The target was a bacterial bifunctional deaminase-reductase C-terminal domain-containing protein: MRKLVYYIATTLDGFIAGPDGADPTGPGGFWPVPDDYLHHLVSEYPETLPGPARQAFGITDQGSRFDTVLEGRHSYEVGLKAGVTDAYPHLRHLVFSRTLGSSPDPAVEVIGQDPIATVRELKRHDGKDVWVIGGGALAGALYPEIDQLIIKLAPLTIGAGIPLFGRDAVFTPRTWRLTDHTVLDSGALFLTYTRTQTGNEPA

The starting binder was a nanobody, numbered sequentially along its chain: QVQLVESGGALVQPGGSLRLSCAASGFNVKIQNMRWYRQAPGKEREWVAGMYVFFGSISYEDSVKGRFTISRDDARNTVYLQMNSLKPEDTAVYYCNVAYSGDYWGQGTQVTVSS

In silico complex, binder last:
């Protein structure tokens, strides 16, 4: 069964970006990117690197985890600001926005309706897993449908920023089972948490 | 161990050109986000230019756009800052930077623009 996977980097204190929501590895960025972290991304998550990075790193592996990427308008704008209208031409690329109108790129699908309904329809079909790249607001809106978290935990704190599920997340406690982990020498951790179906909820 | 060594700073006339180099060791420049900063006397260090590999983007601070060009030589593991149409306000110590497993800086190279 296809899973909805939130695969994202966070700080130790639970933020995915600084207060302005800009790419924390981009212009004026602060997020360290050590070689062992990059090597791990290339070897284990090659389809999650954007096309320009894939070209620069010589990546030809199409990846085995994801065939579809979902992102919100503000997350999509990071690539647009760099002149990249489809950063993931190797994936089906869906952008959720009620205000973008027509897509800037015919290969990118702009979805103006309910993200939950879209995800439920995707899950009814065969395929690889579906990657929620972000931002926090889209992940928060999709919270009921997220089956797995893959957290790239960076060894830094920033004190303020965009929380993992966005500024307007609804208080909804849930438990997750740790199903995989990798500890890198740089201090970065890759943590896979799978949603518990009935462990902490009444029947 | 990560090291960055800047070179090429000099005294130049207004309108002149200068090319700075940042020789890197302990990591590959082609797969890292490399940045140039500068610090003028009595001022805080300010960002000048950066190369950002994930989206293949290059960005410049507004006052240097069109005059400065960041580039790299992967074979020499070196980043460059080509500075054209130099002005007195470009006078500063120029630093190369990478945010690898921590913030790493070179020792800096002095650029002085004066007639």
């Amino acid at each position: 069964m296809r899973k909805l996977v939130y695969y994202i980097a966070t700080t130790l204190d639970g933020f995915i970006a600084g207060p302005d929501g800009a790419d924390p590895t981009g212009p004026g960025g602060f997020w360290p990117v050590p070689d062992d972290y990059l090597h791990h991304l290339v070897s284990e998550y090659p389809e999650t690197l954007p096309g320009p990075a894939r070209q620069a790193f010589g990546i030809t592996d199409q990846g085995s985890r994801f065939d579809t990427v979902l992102e919100g308008r503000h997350s999509y704008e990071v690539g647009l600001k760099a002149g990249v209208t489809d950063a993931y031409p190797h994936l089906r690329h869906l952008v959720f926005s009620r205000t973008l109108g027509s897509s800037p790129d015919p290969a990118v699908e702009v979805i103006g309706q309910d993200p939950i309904a879209t995800v439920r329809e995707l899950k009814r079909h065969d395929g690889k897993d579906v990657w929620v790249i972000g931002g926090g607001a889209l992940a928060g809106a999709l919270y009921p449908e997220i089956d797995q978290l893959i957290i790239k935990l960076a060894p830094l704190t920033i004190g303020a920023g965009i929380p993992l599920f966005g500024r307007d997340a609804v208080f909804t406690p849930r438990t997750w089972r740790l199903t995989d982990h990798t500890v890198l020498d740089s201090g970065a951790l890759f943590l896979t948490y799978t949603r518990t179906q009935t462990g902490n909820e009444p029947a | 161990q990560v090291q960055l060594v800047e070179s090429g700073g000099a005294l130049v006339q207004p309108g002149g050109s200068l090319r700075l180099s940042c020789a890197a060791s302990g990591f590959n420049v082609k797969i890292q986000n490399m940045r140039w900063y500068r610090q003028a006397p009595g001022k805080e260090r300010e960002w000048v230019a950066g190369m950002y590999v994930f989206f293949g983007s290059i960005s410049y601070e507004d006052s240097v756009k069109g005059r400065f060009t960041i580039s790299r030589d992967d074979a020499r593991n070196t980043v460059y800052l080509q500075m054209n149409s130099l002005k007195p306000e470009d006078t500063a110590v120029y630093y190369c930077n990478v945010a690898y497993s921590g913030d790493y800086w070179g020792q800096g190279t002095q650029v002085t623009v004066s007639s």

All structures were computer-generated, and the effects on binding were predicted from them rather than measured.

The first variant changed the binder's F to R at position 55 and A to S at position 99. F55 had rested against target P50, V78, G79, A82, V84 and A87, while A99 shared a backbone hydrogen bond with target V33. With these mutations, the complex was predicted to be far less stable. No reliable pose emerged, plausibly because charged arginine suited the nonpolar pocket poorly, although the serine may have contributed. The starting design remained the template, the best design so far.

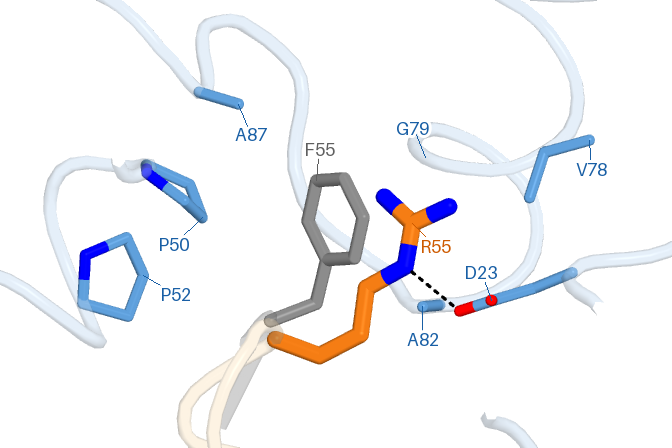
F to R at position 55, with the old side chain gray, the new one orange, and target residues, including P50, V78 and A82, blue. In every panel, a dashed line is a polar contact in that particular model; some don't hold up in repeat predictions, and the text doesn't count them.

F to Y at position 27 was paired with S to R at position 59. Binder F27 had grazed target D35, and S59 lay against target P27. According to the model, binding was essentially unaffected, and the template was kept. Y27 made no lasting contact, R59 still met target P27, and binder F54 lost its contact with target V33. Neither larger side chain appeared to find a new partner.

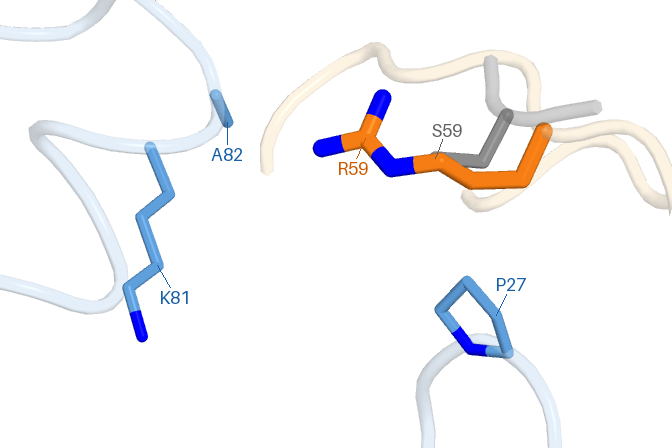
S to R at position 59, with target P27, K81 and A82.

V to M at position 53 altered a CDR2 residue that touched target F57. This variant seemed, in the prediction, to bind less strongly than the template and was dropped. Its placement was uncertain, but flexible methionine may have fitted less well than a branched side chain.

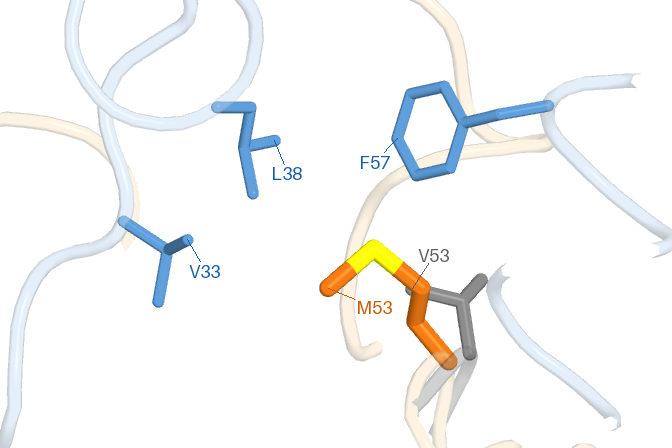
V to M at position 53, with target V33, L38 and F57.

F to V at position 54 accompanied Y to V at position 100. F54 had contacted target T25, V33, L38, L49 and F57, with a backbone hydrogen bond to A53; Y100 lay on target P34 and hydrogen-bonded to V33 and D35. The pair was predicted to make a much looser binder and was discarded. No dependable pose was found, perhaps because valine could not fill the space left by one or both rings.

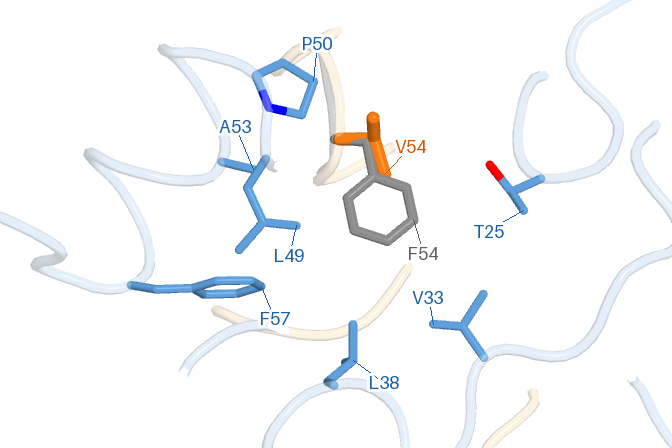
F to V at position 54, with target V33, L38, L49 and F57.

The next variant carried N to L at position 33 and Y to D at position 100. N33 had hydrogen-bonded to the target's T25 backbone, and Y100 engaged target V33 through D35. The mutations were predicted to reduce affinity sharply, leaving the template in place. The binding geometry was unresolved. Leucine's side chain cannot hydrogen-bond, and aspartate might repel target D35, so either could have been responsible.

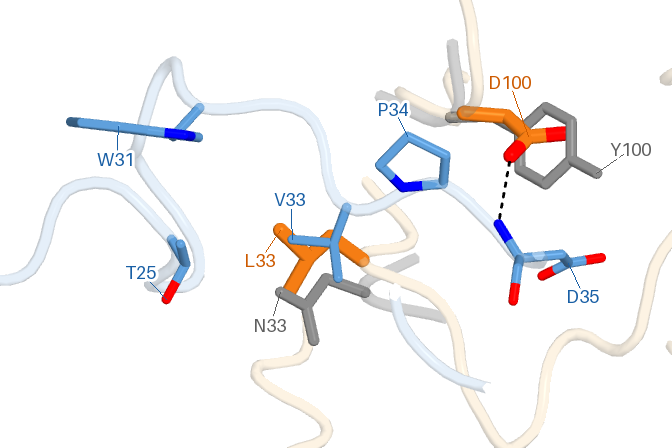
Y to D at position 100 and N to L at position 33, with target T25, P34 and D35.

F to Y at position 55, in the pocket around target V78, was combined with Y to N at position 100, beside target P34 and D35. The computed effect was to strengthen binding, and this variant became the template. Y55 kept the pocket contacts, while N100 hydrogen-bonded to both the backbone and side chain of target D35. Binder K30 reached target A56, although binder R35 and A99 lost hydrogen bonds. A retained ring and a neutral amide beside the acid probably suited the site, but their contributions were not separated.

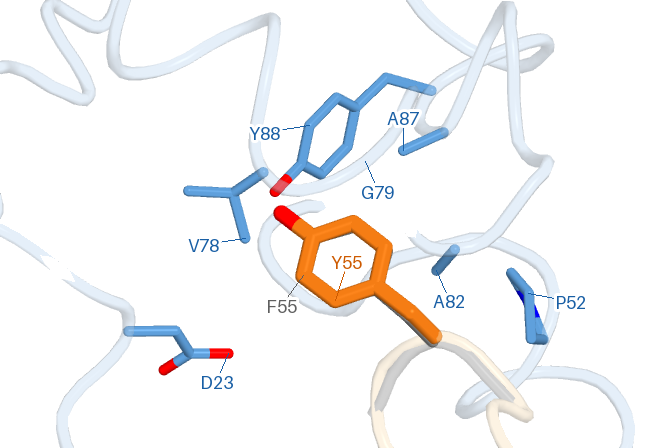
F to Y at position 55, with target V78, G79, A82 and A87.

I to W at position 31 and N to T at position 33 replaced residues touching target F57 and T25, respectively. With both, the complex was expected to be about as stable as before, so the template stood. W31 spread across target L38, H39, V42 and F57, and binder F54 reached target L41. However, T33 only brushed T25, and binder K30 left target A56. The added packing may have offset the lost hydrogen bond.

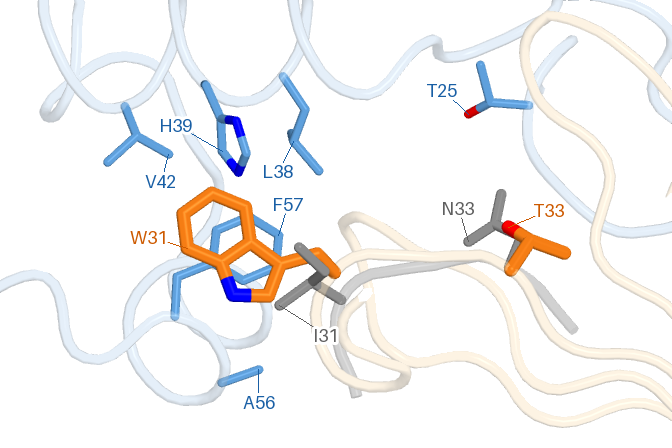
I to W at position 31 and N to T at position 33, with target T25, L38, H39 and F57.

F to V at position 54 was then tried with S to I at position 101. F54 had sat among target T25, V33, L38, L49 and P50, and S101 touched target P34. In the model, binding decreased greatly, and neither mutation was kept. The variant could not be placed reliably. As before, valine may have left the hydrophobic pocket underfilled.

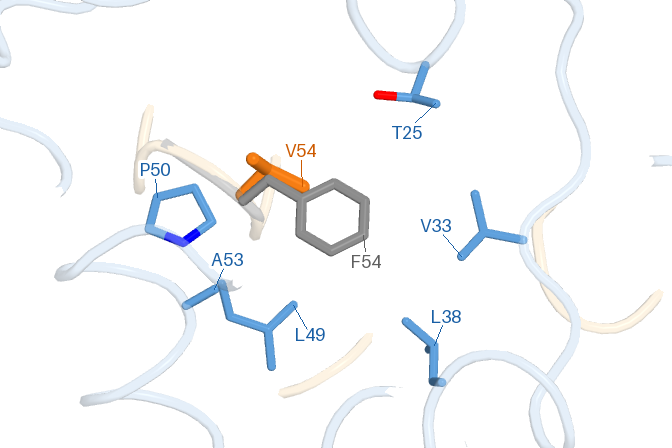
F to V at position 54, with target T25, V33, L38, L49 and P50.

G to K at position 26 came with Y to I at position 52. Binder G26 had skimmed target D35, while Y52 covered the target's G26 and P27. The modelled variant appeared to bind far less strongly than the template and was set aside. Without a credible pose, contacts could not explain the loss; replacing glycine or introducing a β-branched residue might have distorted a loop.

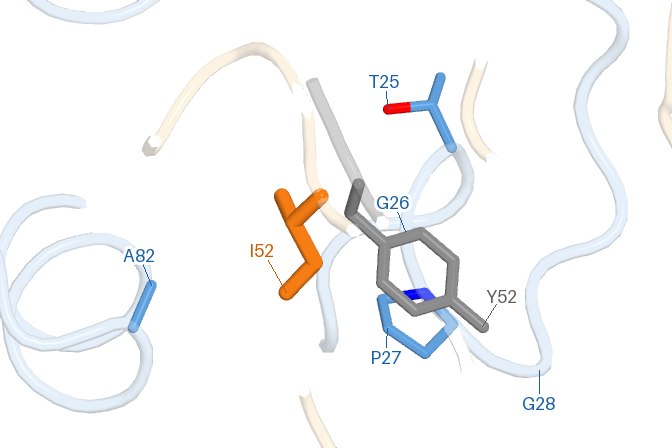
Y to I at position 52, with target G26, P27 and G28.

G to D at position 26, near target D35, was paired with Y to K at position 55, whose ring lay among target P50, V78 and A87. Relative to the template, which was retained, this was predicted to give a much looser binder. No clear pose formed. Burying lysine was probably costly, though the aspartate could also have interfered.

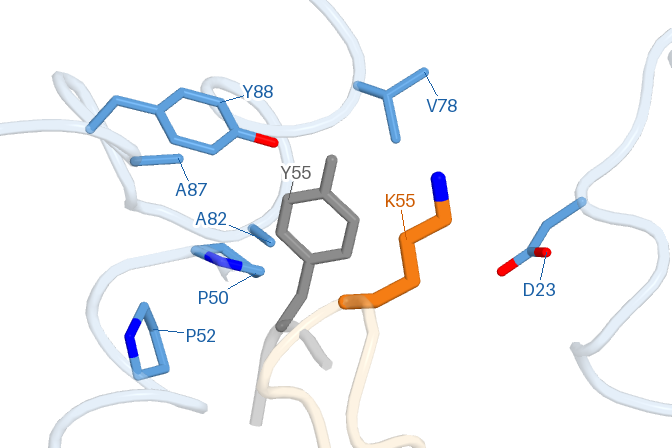
Y to K at position 55, with target P50, V78, A82 and A87.

F to M at position 54 and Y to D at position 55 replaced the rings facing target L38 and V78, respectively. They were predicted to reduce affinity severely and were not adopted. The complex had no trustworthy geometry, consistent with lost aromatic packing and a carboxylate facing nonpolar residues.

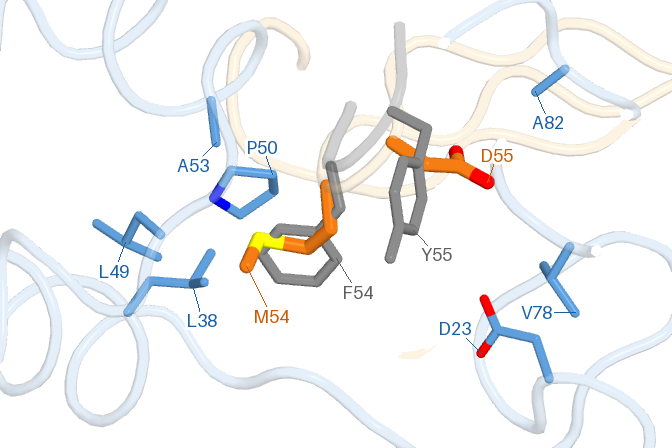
F to M at position 54 and Y to D at position 55, with target L38, L49, P50 and V78.

Y to D at position 55 was also combined with S to P at position 57. Y55 had occupied its pocket, with S57 alongside on target A82. The computed effect was to weaken binding greatly, so the template was unchanged. Placement was again uncertain. Beyond the cost of burying a charge, proline may have strained CDR2.

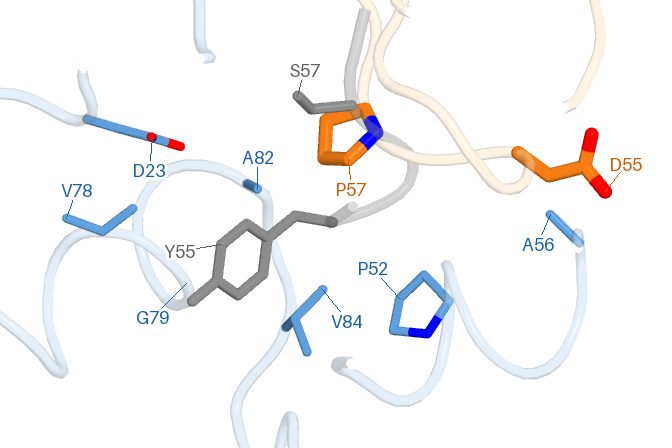
Y to D at position 55 and S to P at position 57, overlaid on the template's pose, with target V78, A82 and V84.

K to I at position 30 and S to I at position 101 changed residues touching target A56 and P34, respectively. With these mutations, the complex was expected to be less stable, and they were dropped. I30 only grazed target A56 and F57, and I101 met target P34 and D35. Binder N100 gained packing against target V33 but lost its hydrogen bonds to D35, suggesting that a bulkier neighbour had displaced it.

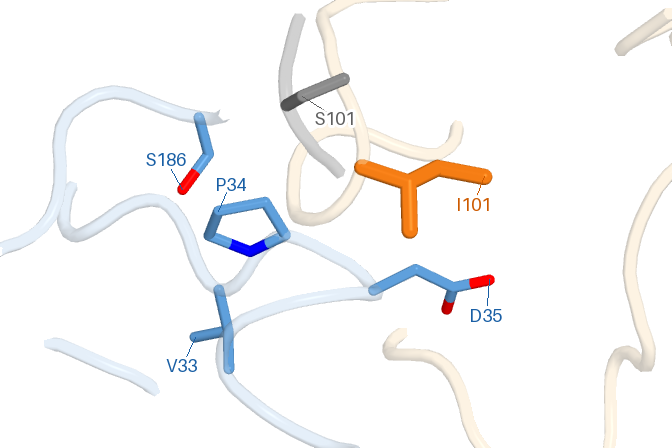
S to I at position 101, with target V33, P34 and D35.

Y to D at position 52, over target G26 and P27, accompanied Y to F at position 55, in the pocket around target V78. According to the model, binding hardly changed, and the template was kept. D52 preserved its contacts despite approaching the like-charged target D23, while F55 no longer reached target A82 or V84. New hydrogen bonds from binder R35 and W47 to the target's G29 and P27 backbones may have balanced contacts lost by binder K30 and N100.

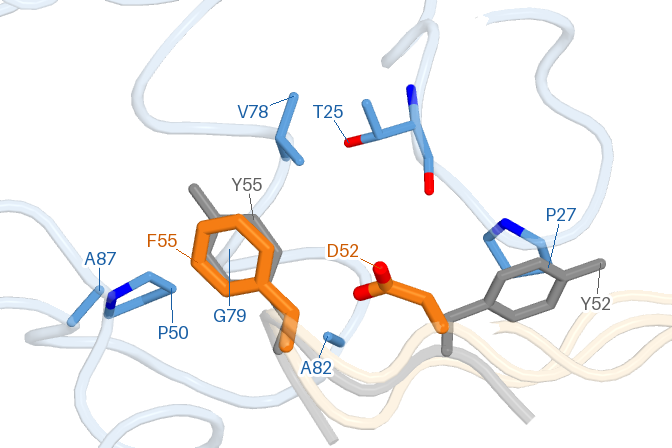
Y to F at position 55 and Y to D at position 52, with target P27, P50 and V78.

F to I at position 54 was paired with S to W at position 101. F54 had filled the site around target L38 and L49, and S101 touched target P34. This variant seemed, by computation, to bind far more weakly than the template and was discarded. No convincing pose was obtained; isoleucine may have underfilled the pocket, or tryptophan crowded CDR3.

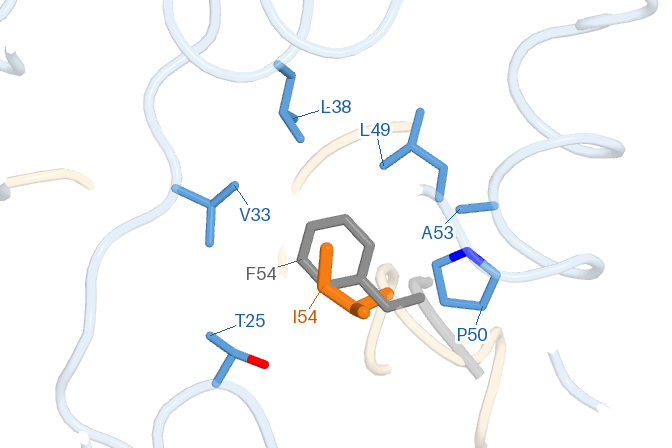
F to I at position 54, with target V33, L38, L49 and P50.

V to L at position 53 lengthened the side chain touching target F57. It was predicted to make a tighter binder and entered the template. L53 reached target L38 and A53 as well as F57, although binder N100 lost a hydrogen bond to target D35. Leucine probably offered more reach than valine with a better-fitting shape than methionine.

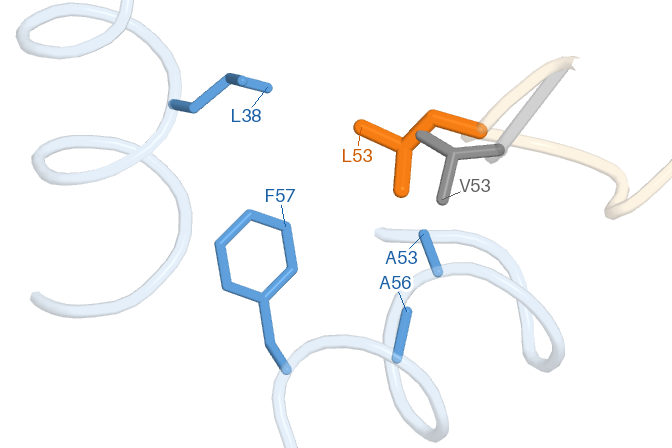
V to L at position 53, with target L38, A53 and F57.

I to L at position 31 was combined with A to L at position 99. I31 had touched target A56 and F57, whereas A99 had no persistent contact in this template. The pair was predicted to enhance affinity and was carried forward. L31 kept the same partners, while L99 lay against target F30, W31 and P32 and restored the backbone hydrogen bond to V33. Binder R35 hydrogen-bonded to the target's T25 and G26 backbones, and W47 met target P27, though F54 left T25. The new hydrophobic packing plausibly helped, but neither mutation was tested alone.

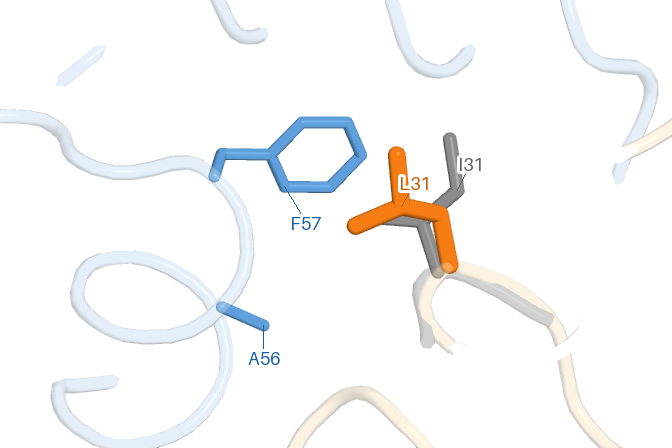
I to L at position 31, with target A56 and F57.

This variant, carrying L31, L53, Y55, L99 and N100, was the best overall, with a confidently modelled interface and far stronger predicted binding than the starting design: QVQLVESGGALVQPGGSLRLSCAASGFNVKLQNMRWYRQAPGKEREWVAGMYLFYGSISYEDSVKGRFTISRDDARNTVYLQMNSLKPEDTAVYYCNVLNSGDYWGQGTQVTVSS

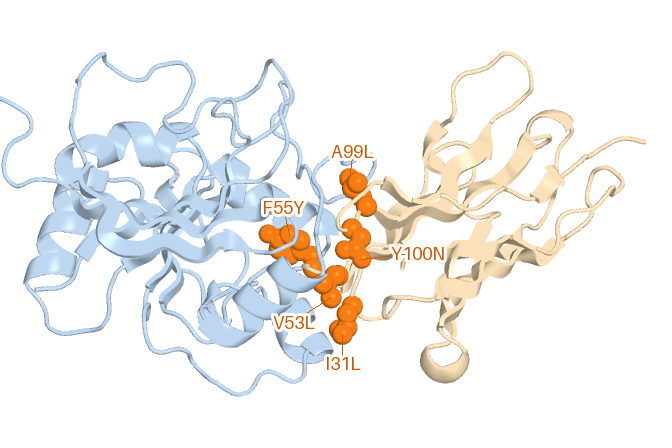
The final complex, with the target pale blue, the binder pale orange and the side chains that differ from the start as orange spheres.

Overall, the predictions favored a hydrophobic CDR2: leucine at position 53 against target L38 and F57, phenylalanine at 54 among target V33, L38 and L49, and tyrosine or phenylalanine at 55 in the pocket around target V78. In CDR3, they favored leucine at 99 against target F30 through P32 and asparagine at 100 beside target D35, although each arrived with another mutation. Binder Q32, N33 and R35 supplied hydrogen bonds to the target backbone, while position 31 accepted several hydrophobic side chains. The predictions argued against charge at 55, smaller nonaromatic residues at 54 and methionine at 53. Replacing binder G26 or enlarging S101 also accompanied predicted losses, but of these unfavorable changes only the methionine at 53 was tested in isolation.